Substitutions in a nanobody designed against a Spo0A homolog

Target, a stage 0 sporulation protein A homolog from Eubacteriales (possibly a single domain): MKIAICDDDKNELFRILSVLADYQTQRNIEFSYKPFDNSTELASNLLQEHYDIYLLDVVMPGLNGIELAKEIRSSDKAADIIFLTSSPEFAVESYTVKASNYLVKPV

Starting nanobody (VHH): QVQLVESGGGLVQAGGSLRLSCAASGRTSSIYIMGWFRQAPGKERESVAAISSDDGSTHYADSVKGRFTISRDNSKNTVYLQMNSLKPEDTAVYYCAALVRNPGGFITGPAYWGQGTQVTVSS

Here is the predicted structure of the unmutated complex.
Amino acid sequence: MKIAICDDDKNELFRILSVLADYQTQRNIEFSYKPFDNSTELASNLLQEHYDIYLLDVVMPGLNGIELAKEIRSSDKAADIIFLTSSPEFAVESYTVKASNYLVKPV
Amino acid sequence: QVQLVESGGGLVQAGGSLRLSCAASGRTSSIYIMGWFRQAPGKERESVAAISSDDGSTHYADSVKGRFTISRDNSKNTVYLQMNSLKPEDTAVYYCAALVRNPGGFITGPAYWGQGTQVTVSS
Repeated sequence: MKIAICDDDKNELFRILSVLADYQTQRNIEFSYKPFDNSTELASNLLQEHYDIYLLDVVMPGLNGIELAKEIRSSDKAADIIFLTSSPEFAVESYTVKASNYLVKPV
Repeated sequence: QVQLVESGGGLVQAGGSLRLSCAASGRTSSIYIMGWFRQAPGKERESVAAISSDDGSTHYADSVKGRFTISRDNSKNTVYLQMNSLKPEDTAVYYCAALVRNPGGFITGPAYWGQGTQVTVSS
């Protein structure tokens, strides 16, 4: 299972990765994940790699998380998209990209 | 394979300071992030501070911001946690942790953990 994580805030990216590392240790679950601190970098990477789960922040400069999710959905209808954000106001828009969940920080 | 050894824990009075060290050995070039977690009795382990090997950027838990400083000495593969203005609620076992990347840039396994070092802050 491959997970992409995208958040332009390096502090939040470190926090999310720390939570995942602790969860993986406690549950003894096999998965791999790749962090991105730039949304356009993840969008470009989709030409080369496929992910089963996307953990996305919504508010990012350039390509925001909703726009990034639309790009993901254009080529992958089955992947799980989960938004992790401090901004609850985008929950309705997450439905339009068929997000699996929308979680407001802190989680 | 990475091994982590913590040192520097101990007993200190409230308002005092301690400096923790975490020495990494083994395949240290694959380390992406090193940091500190802590666990008090009966509580879940929580993140304290982290530092990226790529650019040295740092992260701190809100409860320690302004009091704790994480730093790195790349020549020694050692990460430090300077803990100032210590409070009784900082009492915990402190663990060093490292996240490693494989050659493809993926993090594929659990973090590596040190054995832990006890920090006790008396009032």

The site combined a helical face, running from target Lys10 to Gln26, with neighbouring strands that included Lys2 and Ser32 to Pro35. In the starting design, the nanobody's CDR1 and CDR2 lay mainly against the helical face, while CDR3 reached across to the strands. Residues are numbered sequentially along each chain, not by an antibody convention.

All structures and effects on binding were computed, and none was measured. Each mutant was made from, and compared with, the best design up to that point, termed the reference.

(1) Combining p.Tyr32Pro in CDR1 with p.Phe106Leu and p.Ile107Tyr in CDR3 was predicted to weaken binding. In the reference, binder Tyr32 rested on target Leu17 and Pro35, Phe106 lay against target Lys2, Ser32 to Lys34, Glu49 and Tyr51, and Ile107 met target Leu17 and Tyr33. The mutant could not be placed reliably on the target, and the loss could not be assigned to any one substitution.

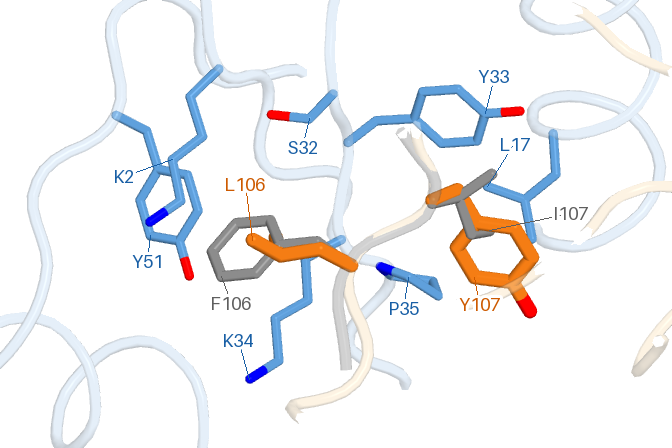
Substitutions p.Phe106Leu and p.Ile107Tyr near target Lys2, Leu17, Ser32 to Pro35 and Tyr51, with old side chains in gray, new ones in orange and target residues in blue. Here and below, any dashes link polar atoms that lie close in one sampled model; the text follows the consensus of the predictions, so the two can differ.

(2) With p.Ile33Trp in CDR1 and p.Leu99Met and p.Ile107Ala in CDR3, predicted affinity fell. Binder Ile33 had covered target Phe14, while Leu99 and Ile107 shared target Leu17. No dependable binding mode emerged. Adding bulk at one point of this hydrophobic patch while removing it at another may have spoiled the fit.

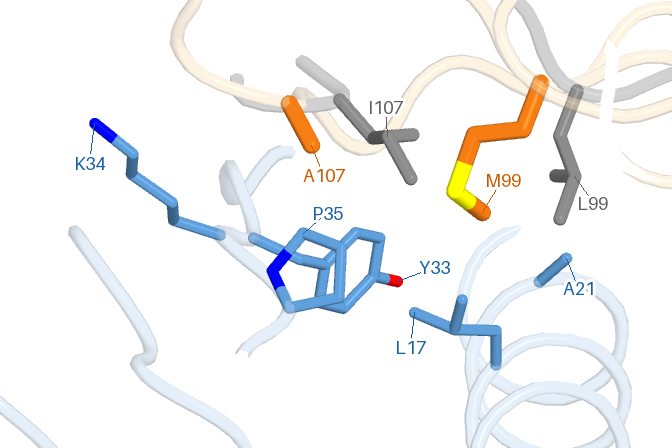
Substitutions p.Ile107Ala and p.Leu99Met near target Leu17, Ala21 and Tyr33 to Pro35.

(3) The single substitution p.Ile107Trp was predicted to weaken binding. Besides its side-chain packing, binder Ile107 had formed a backbone-to-backbone hydrogen bond with target Tyr33. The mutant's placement was uncertain, suggesting that an indole ring was hard to accommodate where the two main chains came so close.

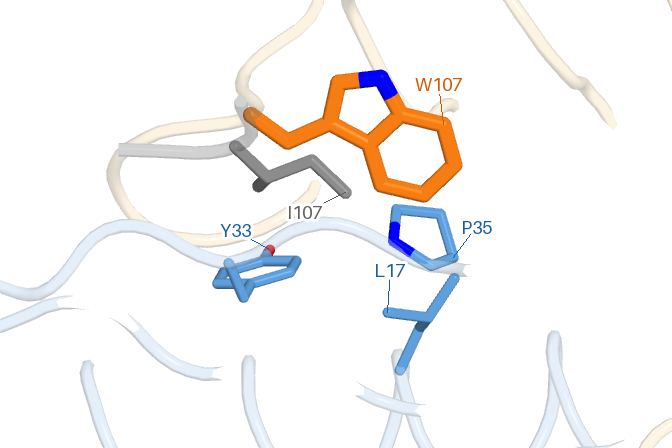
Substitution p.Ile107Trp near target Leu17, Tyr33 and Pro35.

(4) At the preceding position, p.Phe106Trp left predicted affinity essentially unchanged. The tryptophan retained the contacts with target Lys2, Ser32 to Lys34 and Tyr51, but not that with Glu49. Lysine's aliphatic stem and tyrosine's ring both make good partners for an aromatic side chain, and this surface apparently accepted either size. The starting design remained the reference.

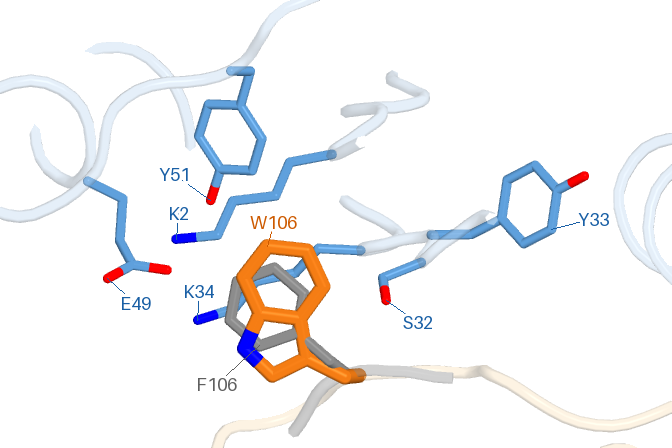
Substitution p.Phe106Trp near target Lys2, Ser32 to Lys34, Glu49 and Tyr51.

(5) Predicted affinity fell when p.Ile107Met was paired with p.Gly109Ile in CDR3. Binder Gly109 had only grazed target Gln24, and the mutant yielded no trustworthy complex. Flexible methionine may have packed less well than branched isoleucine, or the loop may have needed glycine's backbone freedom.

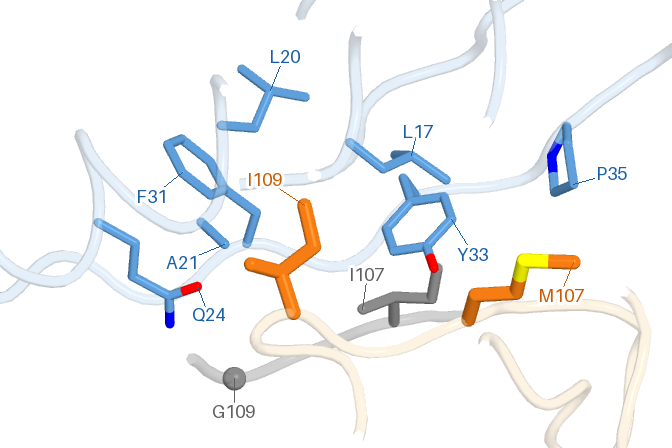
Substitutions p.Ile107Met and p.Gly109Ile near target Leu17, Ala21, Gln24, Phe31 and Tyr33.

(6) Together, p.Tyr32Phe, p.Leu99Met and the CDR3 substitution p.Gly104Trp were predicted to weaken binding. The first two were conservative changes beside target Leu17. The third put a large ring on a residue that had hydrogen-bonded to target Lys34 through its backbone. That was the most drastic change, but without a reliable model of the complex the cause remained open.

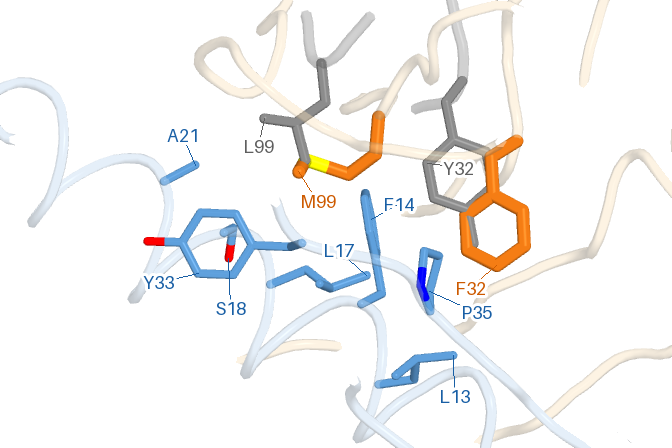
Substitutions p.Tyr32Phe and p.Leu99Met near target Phe14, Leu17, Ala21, Tyr33 and Pro35.

(7) A mutant carrying p.Tyr32Leu, p.Ile107Phe and the CDR3 substitution p.Ala111Val had lower predicted affinity. Binder Tyr32 and Ile107 had both contacted target Leu17, whereas Ala111 had merely brushed target Ala21. The binding mode was again unresolved. Keeping these positions hydrophobic was not sufficient, which suggested that shape mattered too.

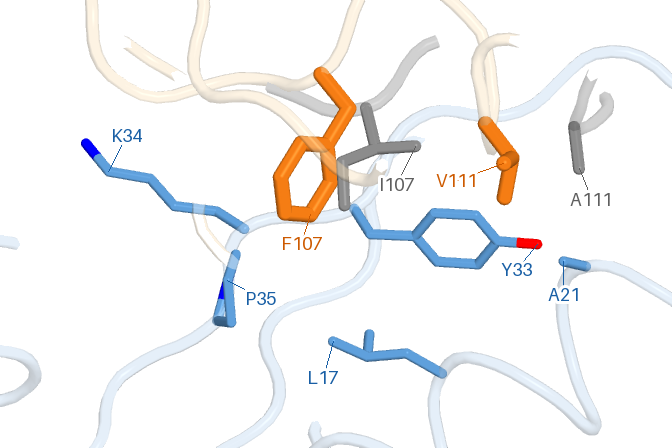
Substitutions p.Ile107Phe and p.Ala111Val near target Leu17, Ala21 and Tyr33 to Pro35.

(8) Introducing p.Ser52Asp in CDR2 and p.Gly104Asp in CDR3 was predicted to strengthen binding. Binder Ser52 had lacked a stable contact, but Asp52 formed a salt bridge with target Lys10, already the partner of binder Asp55 in the starting design. Asp104 preserved the backbone hydrogen bond to target Lys34. The new charge pair was a plausible source of the gain, although neither substitution was tested alone. This mutant became the reference.

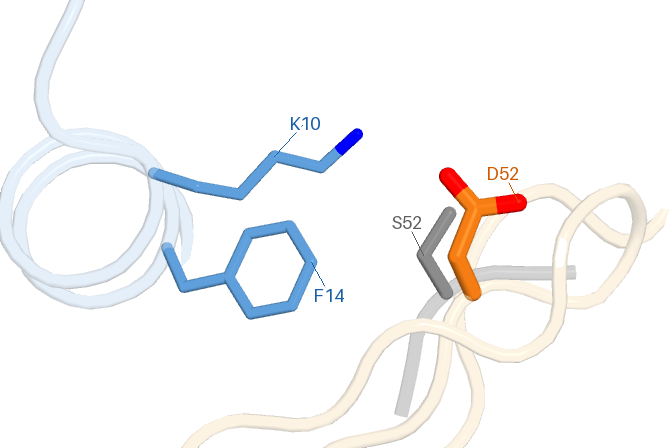
Substitution p.Ser52Asp near target Lys10 and Phe14.

(9) In CDR2, p.Ser57Met lowered predicted affinity. Binder Ser57 had made marginal contact with target Lys10, and methionine found no lasting partner. The longer hydrophobic side chain thus brought no new packing, though so small a change in contacts did not itself explain the decline.

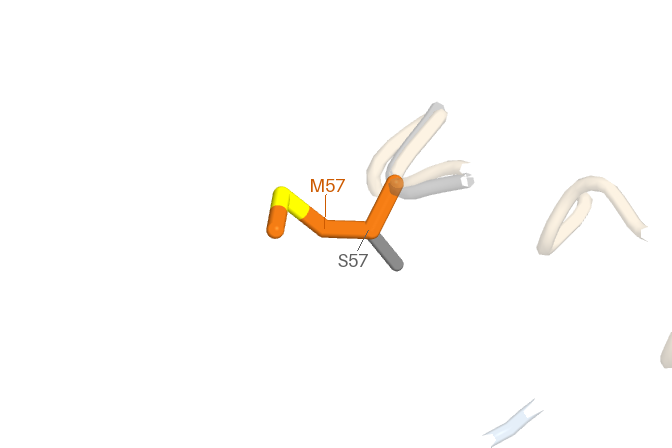
Substitution p.Ser57Met, with the old binder laid onto the new pose and no target residue close enough to be drawn.

(10) The CDR3 substitution p.Pro110Leu was predicted to weaken binding greatly. Binder Pro110 had only skimmed target Thr25, yet the mutant could not be positioned with confidence. The lost contact seemed too minor to account for this. Proline's constraint on the backbone may have helped organize the loop in this particular sequence.

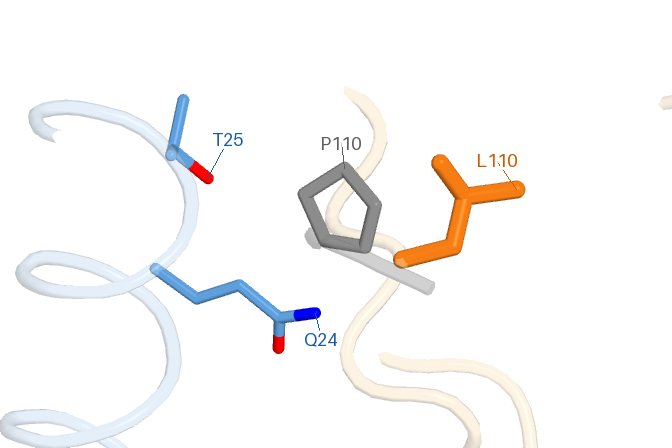
Substitution p.Pro110Leu near target Gln24 and Thr25.

(11) Predicted affinity rose with p.Gly35Leu in CDR1. Glycine had made no persistent contact, whereas leucine reached target Ser18. Other binder residues also gained packing: Tyr32 against target Leu17, framework Phe37 against target Asp22, and Ser57 against target Phe14. The leucine probably filled a gap opposite the small serine and helped seat the nanobody along the helix. This mutant became the reference.

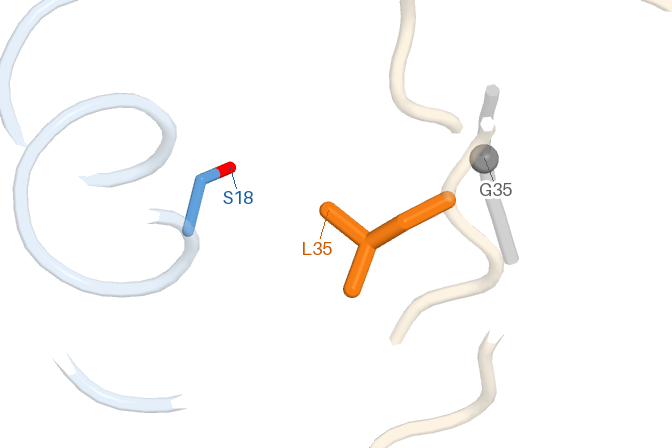
Substitution p.Gly35Leu near target Ser18.

(12) Combining p.Asp52Arg and p.Ile107Arg with p.Thr108Ser in CDR3 caused a large fall in predicted affinity. Binder Asp52 had paired with target Lys10 and lain against Phe14, Ile107 had covered target Tyr33 and Pro35, and Thr108 had made only glancing contacts. No credible complex was obtained. A positive charge facing Lys10 and another on a hydrophobic surface were both likely liabilities.

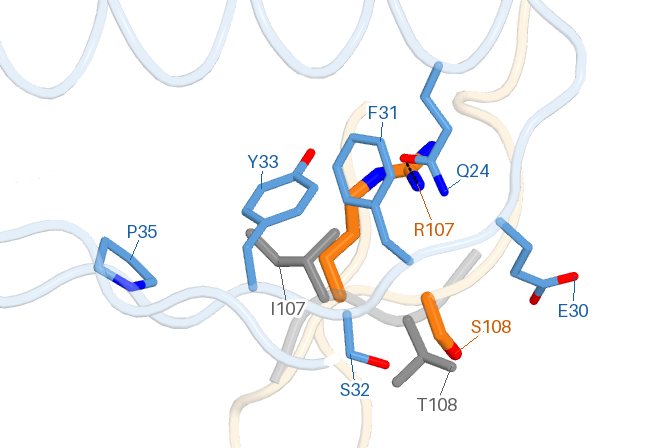
Substitutions p.Ile107Arg and p.Thr108Ser near target Gln24, Glu30 to Tyr33 and Pro35.

(13) Three CDR3 substitutions, p.Asp104Asn, p.Phe106Trp and p.Pro110Leu, were jointly predicted to strengthen binding. Asn104 kept the backbone hydrogen bond to target Lys34. Trp106 retained the phenylalanine's packing and added a hydrogen bond to target Glu49, as an indole NH can and a phenyl ring cannot. Leu110 settled against target Gln24, which proline had scarcely reached. Elsewhere, binder Ile33, His59 and Leu99 gained packing on target Leu17, Arg15 and Ala21, respectively.

Tested singly in earlier references, Trp106 had been neutral and Leu110 strongly unfavorable. Their effects therefore appeared to depend on the surrounding sequence, and no single substitution could be credited. This mutant became the reference.

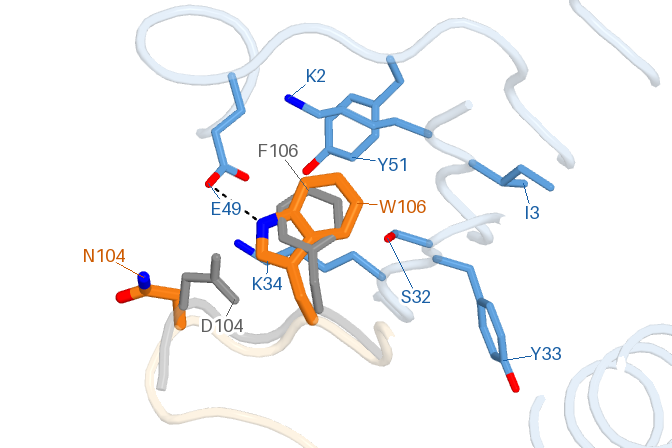
Substitutions p.Phe106Trp and p.Asp104Asn near target Lys2, Ile3, Ser32 to Lys34, Glu49 and Tyr51.

(14) Predicted affinity fell sharply with p.Thr58Pro and p.His59Leu in CDR2 plus p.Leu99Ser. Leu59 still lay against target Asn11, Phe14 and Arg15, but could not reproduce histidine's hydrogen bonds to the backbone and side chain of Asn11. Ser99 gave up leucine's packing on target Ala21, and binder Ser57 lost its contact with Phe14. Position 58 stayed peripheral, although proline could have distorted the backbone. Both polar and hydrophobic losses may have contributed.

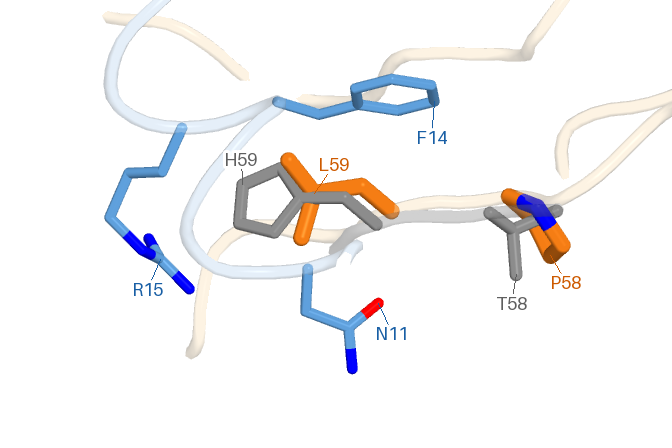
Substitutions p.His59Leu and p.Thr58Pro near target Asn11, Phe14 and Arg15.

(15) The combination of p.Ser57Phe with p.Gly105Met and p.Ala111Val in CDR3 was predicted to weaken binding markedly. Several contacts were added: Phe57 spread over target Lys10, Asn11 and Phe14, Val111 met target Ala21, and binder Gly109 formed a main-chain hydrogen bond with target Phe31. Met105 only grazed target Lys34. However, binder Tyr32 and Ile33 lost target Leu17, and Leu110 lost target Gln24. The added bulk may have shifted the nanobody away from more valuable contacts.

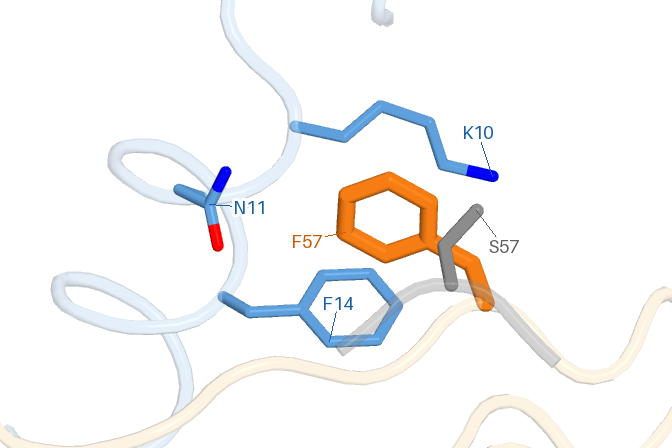
Substitution p.Ser57Phe near target Lys10, Asn11 and Phe14.

(16) With p.Leu110Phe, predicted affinity was about the same. The ring kept leucine's contact with target Gln24 and extended to Thr25, Asn28 and Ile29, where the helix gave way to a loop. Covering more of this largely polar surface brought no evident benefit, and the reference was retained.

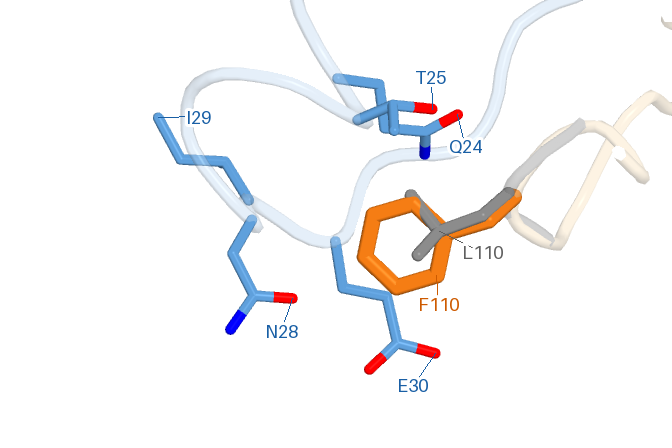
Substitution p.Leu110Phe near target Gln24, Thr25 and Asn28 to Glu30.

Mutant 13 was the best design overall. Relative to the start, it carried p.Gly35Leu, p.Ser52Asp, p.Gly104Asn, p.Phe106Trp and p.Pro110Leu. Its predicted binding was much stronger, although confidence in the modelled interface was only moderate.

Final sequence: QVQLVESGGGLVQAGGSLRLSCAASGRTSSIYIMLWFRQAPGKERESVAAIDSDDGSTHYADSVKGRFTISRDNSKNTVYLQMNSLKPEDTAVYYCAALVRNPNGWITGLAYWGQGTQVTVSS

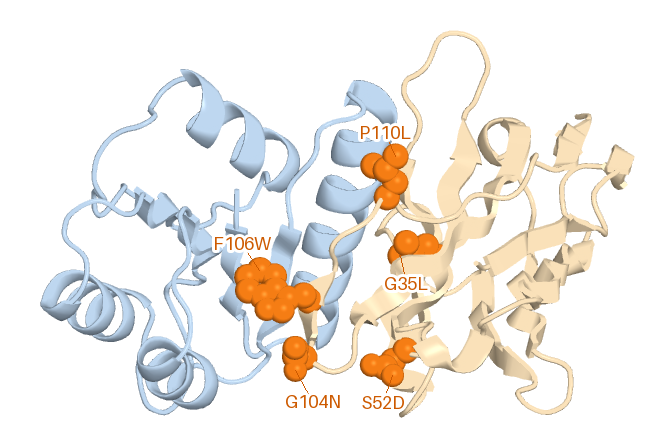
The whole final complex, with the target in pale blue, the binder in pale orange and side chains that differ from the start as orange spheres.

Along the helical face, the predictions favored acidic residues at binder positions 52 and 55 opposite target Lys10, and a hydrogen-bonding histidine at 59 opposite target Asn11. Binder Tyr32, Ile33, Leu35 and Leu99 supplied packing against target Phe14, Leu17, Ser18 and Ala21, with Leu35 the only gain shown by a single substitution. The framework also took part, with Phe37 on target Ser18 and Asp22, Arg45 in a salt bridge with Asp22, and Trp113 hydrogen-bonded to target Thr25.

Along the strands, the predictions favored an aromatic residue at binder position 106, with tryptophan able to bond to target Glu49, and isoleucine at 107 against target Tyr33 and Pro35. The backbone hydrogen bonds from binder residues 104 and 107 to target Lys34 and Tyr33 persisted through every improvement. Leucine or phenylalanine suited position 110, but only on the evidence of the later designs.

The predictions argued against replacing Ile107, since every mutant that did so fared worse, though only tryptophan was tested alone. They also disfavored large hydrophobic residues at 57 and, within combinations, a positive charge facing target Lys10 or the loss of His59 and Leu99. Added contacts were not favored when they came at the expense of the packing around target Leu17.